Biochemist: The target is the flagellar assembly factor FliW from Austwickia chelonae: MTATAERTSATVHMPAGMVGFPESTEFSLVEIESGVYEMLSSQDDELGFVVITPEPYFPDYDPIIDKATAERLEITDPSDAVVLLVVNIGSEEEAPVANLLAPIIVNKATHTATQVVLGDQEWPLRATIPLG

The starting binder is a nanobody: EVQLVESGGGLVQTGGSLRLSCTASGSITSFLHMGWYRQVPGTQYELVAGIWYNGRTSYEDSVKGRFTISRDNAKNTLYLQMNSLKPEDTGMYYCAGTAMFGGGFSWGQGTQVTVSS

The two are predicted to dock like this:
Amino acid sequence: MTATAERTSATVHMPAGMVGFPESTEFSLVEIESGVYEMLSSQDDELGFVVITPEPYFPDYDPIIDKATAERLEITDPSDAVVLLVVNIGSEEEAPVANLLAPIIVNKATHTATQVVLGDQEWPLRATIPLG
Amino acid sequence: EVQLVESGGGLVQTGGSLRLSCTASGSITSFLHMGWYRQVPGTQYELVAGIWYNGRTSYEDSVKGRFTISRDNAKNTLYLQMNSLKPEDTGMYYCAGTAMFGGGFSWGQGTQVTVSS
């Protein structure tokens, strides 16, 4: 077997799945453009999301991750984590919107991630972004 | 769910051209982003060319100026025109699209492109 056949793509392991998709626990990230990815289920070939890193679009975004989540992800320092935001088209906005209320938090070293709903913080569910 | 079927692959000599088609079972205007992805055996998938819901296109650097992505919304078809083909363009080409909401994703079965020296 060639060495490259076993190194297909970056993976993200989500033991609790995505909100609405608790059984989808394994994903691949494919970069579409700088800071924009497709996050594709390796278990369900009909499931995938567009996700972004927040820094280019929301420089003031500063989600507070609770202790239980940090412990599950084995994150001890904010620099150990990457944040990904799910993007959809807002029907009223007729434009791409990012979900700042429910970020995906990824441990950079282990590639383990969880989607967290920040219900006690004032981040928007639908923030317009200039994709497209 | 929208199904995607690719066609138009084949064997072509260096310098040749191919046109790939991707026909959708439903409206392609339901996608936030569609694209052509390729995989050379033993490598990762890479986005070759993409098109956003509003028509903006993007291209991987090695294909700029040679490949053109386009779509025909009335025919629910995405195209990839590939000119000046090189052996390194050889691979399985997939059409894929991410839905505007709800986590929907469509991925075709692929069409083989082989560029001979």
């Amino acid at each position: 077997m060639t060495a490259t056949a076993e190194r297909t793509s970056a993976t993200v392991h989500m033991p609790a799945g995505m909100v609405g998709f608790p059984e989808s626990t394994e994903f691949s990230l494919v970069e579409i453009e700088s800071g924009v990815y497709e996050m594709l289920s390796s278990q369900d070939d009909e499931l995938g999301f567009v996700v972004i890193t927040p820094e280019p679009y929301f420089p003031d975004y500063d989600p507070i991750i609770d202790k239980a989540t940090a412990e599950r992800l084995e994150i001890t320092d904010p620099s150990d984590a990457v944040v990904l935001l799910v993007v959809n088209i807002g029907s009223e906005e007729e434009a791409p919107v990012a979900n700042l209320l429910a970020p995906i938090i990824v441990n950079k070293a282990t590639h383990t991630a969880t989607q967290v709903v920040l219900g006690d913080q004032e981040w928007p569910l639908r923030a317009t972004i200039p994709l497209g | 769910e929208v199904q995607l079927v690719e066609s138009g692959g084949g064997l072509v000599q260096t310098g040749g051209s191919l046109r790939l088609s991707c026909t959708a079972s439903g409206s392609i205007t339901s996608f936030l982003h569609m694209g052509w992805y390729r995989q050379v055996p033993g490598t990762q998938y890479e986005l070759v060319a993409g098109i956003w819901y509003n028509g903006r296109t993007s291209y991987e650097d090695s294909v700029k100026g040679r490949f053109t992505i386009s779509r025909d919304n009335a025919k629910n078809t995405l195209y990839l025109q590939m000119n000046s083909l090189k052996p390194e363009d050889t691979g399985m080409y997939y059409c894929a699209g991410t839905a505007m909401f709800g986590g929907g994703f469509s991925w075709g079965q692929g069409t083989q492109v082989t560029v001979s020296s």

Where does it sit?

Structural biologist: Across several FliW strands and their adjoining loops. Numbering each chain sequentially, with no antibody scheme, the binder's CDR3 makes backbone hydrogen bonds to target Glu46, Gly48 and Ile89. CDR1 covers target Ile32, Val50 and Ile89, CDR2 reaches the target's C-terminus, and binder Tyr37 and Thr98 hydrogen-bond to target Glu38. These structures and all effects on binding are computed, not measured, and reflect how a structure prediction model judges the interface.

Biochemist: What does Phe105Thr do in CDR3?

Structural biologist: The phenylalanine rests against target Leu40, Leu47 and Gly48, with its backbone bonded to Glu46. Predicted binding is far weaker with threonine. The variant cannot be placed reliably, perhaps because so short a side chain leaves that patch uncovered.

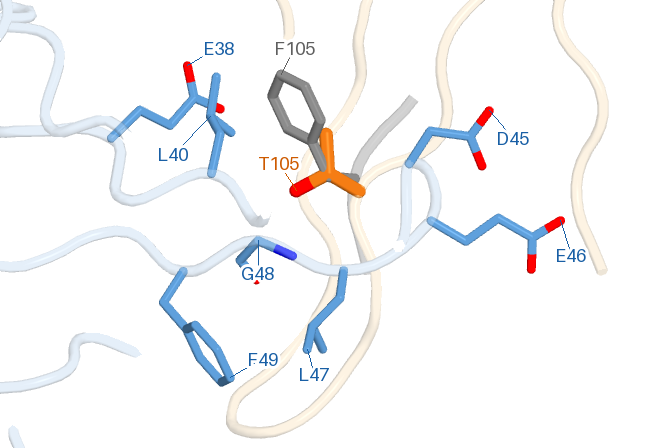
Phe105Thr, with the old side chain gray, the new one orange, and target residues including Leu40, Leu47 and Gly48 blue. Here and below, any dashes link polar atoms that lie close in one sampled model; the discussion ignores those that don't recur across predictions.

Biochemist: And Phe105Arg?

Structural biologist: It replaces the same ring on the same leucines, and the calculation strongly favors it, making it the current lead. Arginine keeps those contacts and adds a salt bridge to target Glu38. Its long stem probably substitutes for the ring while its tip pairs with the acid.

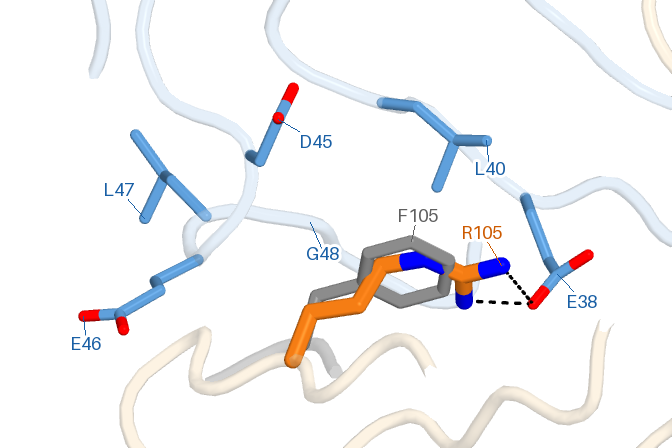
Phe105Arg beside target Glu38, Leu40, Glu46 and Leu47.

Biochemist: What about Leu32Phe together with Met100Lys?

Structural biologist: Leu32 in CDR1 touches target Val50, Val87 and Ile89, while Met100 in CDR3 lies against that isoleucine and bonds to its backbone. The pair is predicted to be helpful, and both join the current lead. Phenylalanine additionally reaches target Asn88 and Pro96, and lysine preserves methionine's contacts. Fuller coverage of a hydrophobic patch may explain the gain, but neither substitution appears alone, so neither can take the credit.

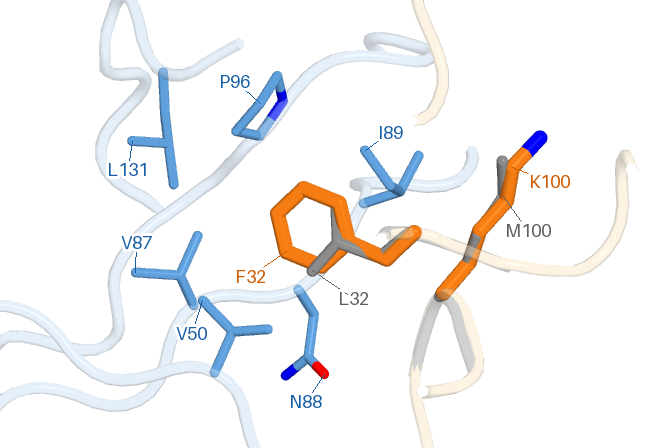
Leu32Phe and Met100Lys with target Val50, Val87, Asn88, Ile89 and Pro96.

Biochemist: How does Phe101Tyr fare?

Structural biologist: This CDR3 phenylalanine leans on target Asn88. Predicted binding is essentially unchanged, so phenylalanine stays. Tyrosine touches target Ile89 and Ser91 instead, and a salt bridge appears between binder Glu60 and target Arg7, without evident benefit.

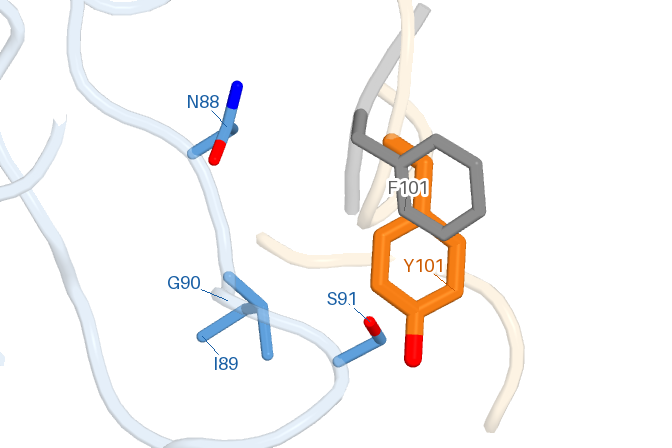
Phe101Tyr near target Asn88, Ile89 and Ser91.

Biochemist: What happens with Thr98Phe?

Structural biologist: Thr98, in CDR3, hydrogen-bonds to target Glu38 and sits against Phe49 and Val50. The variant is far inferior by the score and has no dependable docking geometry. The ring removes the hydroxyl and is probably too large for the space.

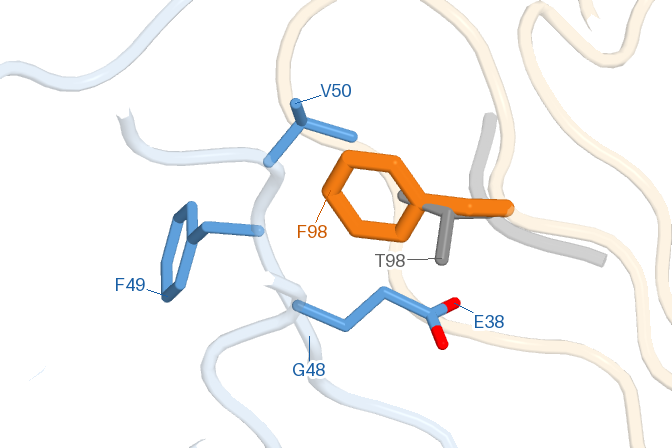
Thr98Phe laid onto the earlier design's pose, with target Glu38, Phe49 and Val50.

Biochemist: And Thr98Ile?

Structural biologist: Again the threonine between target Glu38, Phe49 and Val50 is replaced, and the result is expected to be a much weaker binder. No trustworthy arrangement emerges. Isoleucine is branched like threonine and only somewhat larger, which suggests that the hydroxyl matters, though crowding could contribute in both variants. Threonine stays.

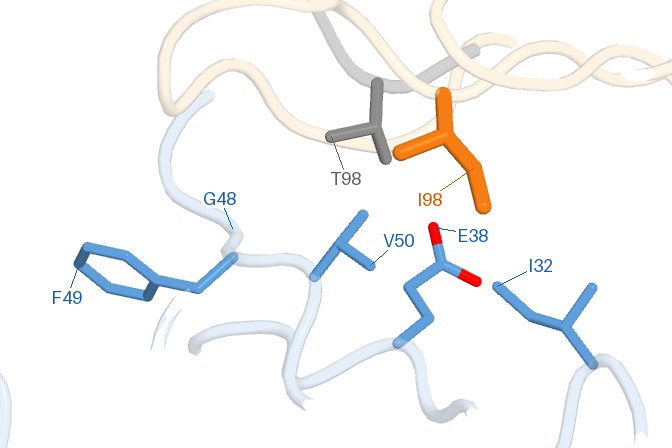
Thr98Ile among target Ile32, Glu38, Phe49 and Val50.

Biochemist: What does Gly103Ser change?

Structural biologist: This CDR3 glycine pairs its backbone with target Gly48. Serine is predicted to be harmless but offers no advance and is not kept. It retains the bond and touches target Phe21 and Phe49, while binder Thr98 and Phe101 lose contact with target Phe49 and Asn88, respectively. The gains and losses may cancel.

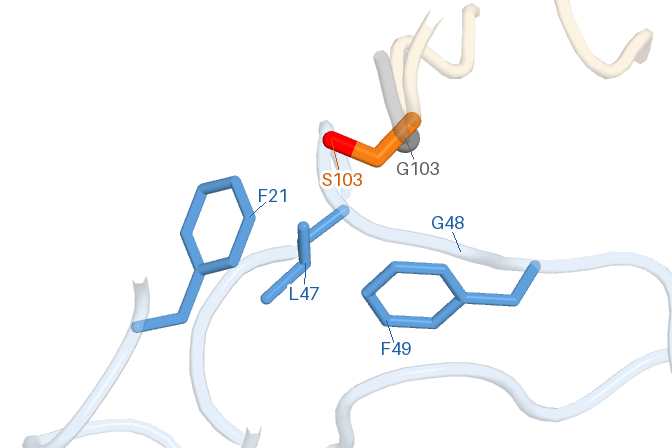
Gly103Ser beside target Phe21, Gly48 and Phe49.

Biochemist: What about Phe32Trp in CDR1?

Structural biologist: The phenylalanine nestles among target Val50, Val87, Asn88, Ile89 and Pro96. Tryptophan is heavily disfavored by the calculation, and the binder's placement becomes uncertain. Since leucine and phenylalanine both fit, the double ring likely exceeds the available room.

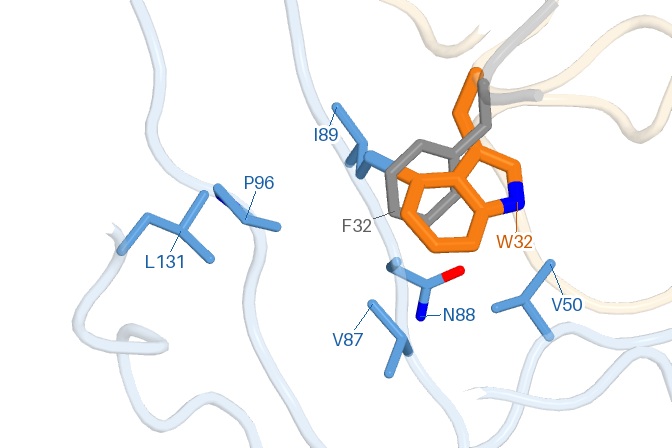
Phe32Trp with target Val50, Val87, Ile89 and Pro96.

Biochemist: And Trp52Leu in CDR2?

Structural biologist: The tryptophan spans target Ile32, Val36, Val50, Leu131 and Gly132 and hydrogen-bonds to Glu33. Predicted binding is stronger with leucine, so this becomes the current lead. Leucine touches only target Ile32, and binder Asn54 and Arg56 lose their hydrogen bonds to target Gly132. However, binder His33 gains a hydrogen bond to target Glu38, and binder Leu47 meets target Val30. The local contacts do not explain the gain; possibly the smaller residue lets its neighbors settle better against the strands.

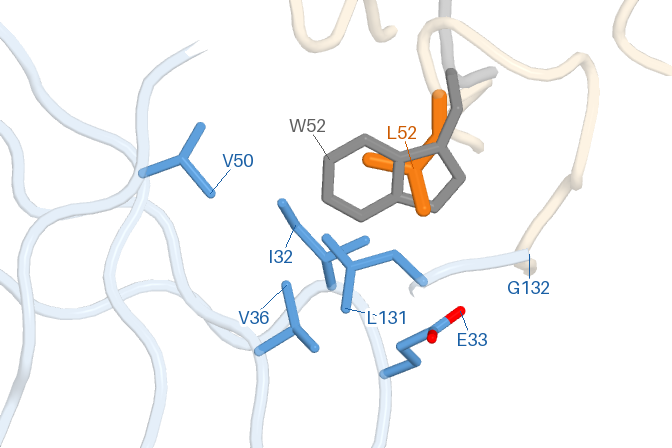
Trp52Leu with target Ile32, Glu33, Val36, Leu131 and Gly132.

Biochemist: How does Gly103Asp compare with that lead?

Structural biologist: The glycine's only contact is still its backbone bond to target Gly48. Aspartate is predicted to be harmful and is dropped. The bond survives, the side chain meets target Phe21, Leu47 and Phe49, and binder Lys100 even gains a salt bridge to target Glu92. The cost of stripping water from a carboxylate beside hydrophobic residues probably outweighs those additions, which would fit the tolerance for uncharged serine.

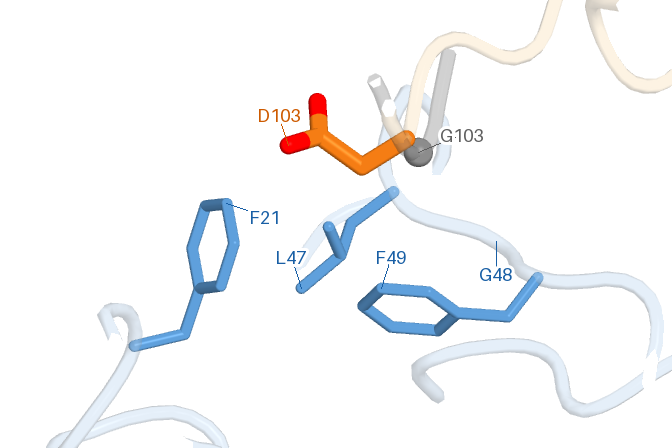
Gly103Asp beside target Phe21, Leu47, Gly48 and Phe49.

Biochemist: What does Ser58Arg do?

Structural biologist: This CDR2 serine hydrogen-bonds to the backbone of target Ile32. The variant is level with the current lead by the score, so serine remains. Arginine lies along target Glu31 and Ile32 and forms a salt bridge with the glutamate, which may merely repay the lost hydrogen bond.

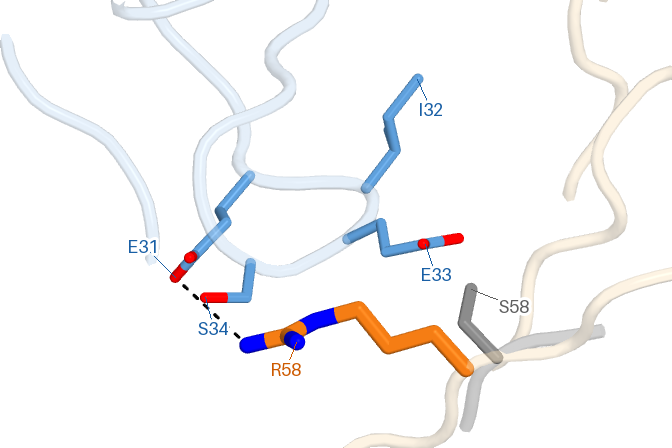
Ser58Arg near target Glu31, Ile32 and Glu33.

Biochemist: What about Lys100Gly?

Structural biologist: The lysine rests on target Ile89, and their backbones are hydrogen-bonded. The calculation disfavors glycine. The backbone bond persists but the packing disappears, and glycine may also make CDR3 more flexible.

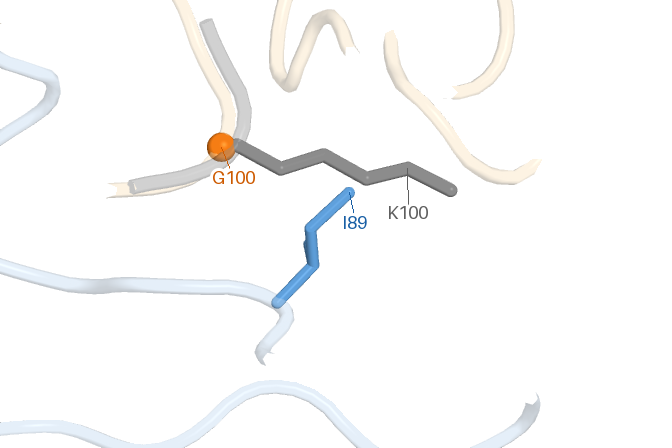
Lys100Gly beside target Ile89.

Biochemist: And Lys100Asn?

Structural biologist: Starting from the same lysine on target Ile89, predicted binding hardly moves, and lysine is retained. Asparagine keeps both the bond and the packing. The position seems to need a side chain against the isoleucine more than a positive charge.

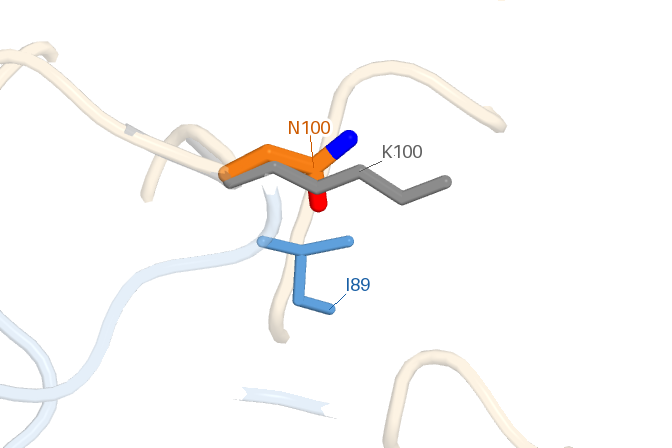
Lys100Asn beside target Ile89.

Biochemist: What happens with Phe101Thr?

Structural biologist: In the current lead, the ring touches target Asn88 and Gly90. The calculation has no real preference, so the lead stands. Threonine still reaches Asn88, suggesting that the ring is dispensable.

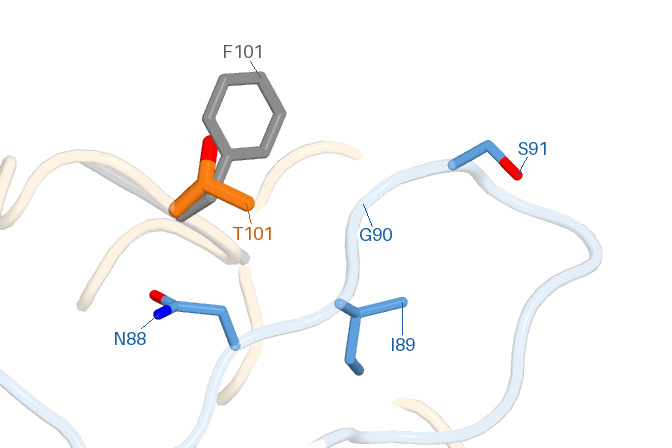
Phe101Thr with target Asn88, Ile89 and Gly90.

Biochemist: And Phe101Asn?

Structural biologist: Replacing that same ring on target Asn88 and Gly90 is expected to give a comparable binder, and the substitution is not carried forward. Asparagine touches target Asn88 and hydrogen-bonds to the backbone of Ile89, while binder Leu47 loses contact with target Ile32. With tyrosine and threonine also tolerated, this position looks permissive.

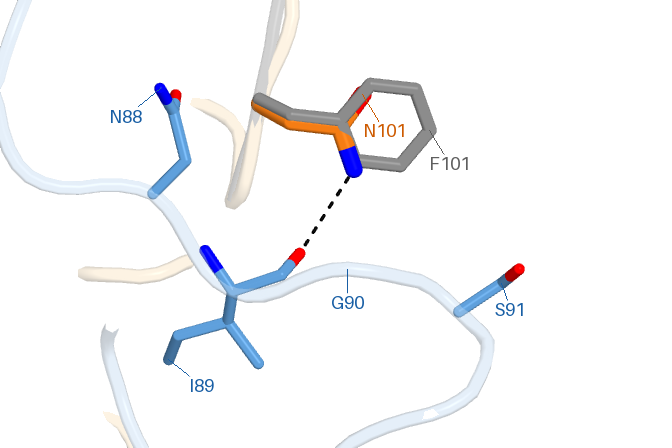
Phe101Asn with target Asn88, Ile89 and Gly90.

Biochemist: Which design comes out best overall?

Structural biologist: The one carrying Leu32Phe, Trp52Leu, Met100Lys and Phe105Arg. Its interface is modelled with confidence, and its predicted binding is far stronger than the starting nanobody's.

Its sequence is: EVQLVESGGGLVQTGGSLRLSCTASGSITSFFHMGWYRQVPGTQYELVAGILYNGRTSYEDSVKGRFTISRDNAKNTLYLQMNSLKPEDTGMYYCAGTAKFGGGRSWGQGTQVTVSS

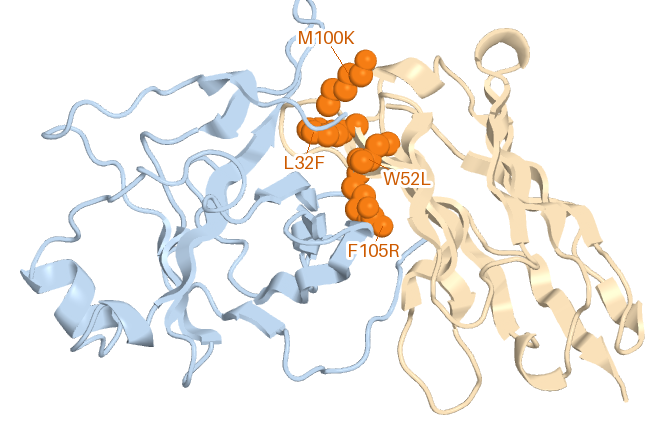
The whole final complex, with the target pale blue, the binder pale orange and the side chains that differ from the start as orange spheres.

Biochemist: So what does FliW want from a binder?

Structural biologist: The predictions favor a CDR3 whose backbone, at positions 100, 103 and 105, pairs with target Ile89, Gly48 and Glu46. They also favor polar partners around target Glu38, supplied here by binder His33, Tyr37, Thr98 and Arg105. Position 98 does best with small, hydroxyl-bearing threonine, and position 105 with arginine, long enough to cover the target's leucines and reach the acid.

Binder position 32 suits a hydrophobic residue up to the size of phenylalanine, position 52 does better with leucine than with tryptophan, and position 100 should have a side chain to rest on target Ile89. Binder position 101 accepts varied residues, and 58 takes serine or arginine.

The calculations argue against tryptophan at binder position 32, larger nonpolar residues at 98, glycine at 100, aspartate at 103 and a short residue such as threonine at 105. Added contacts alone, even salt bridges, do not ensure stronger predicted binding: size and polarity have to suit the patch of target beneath them.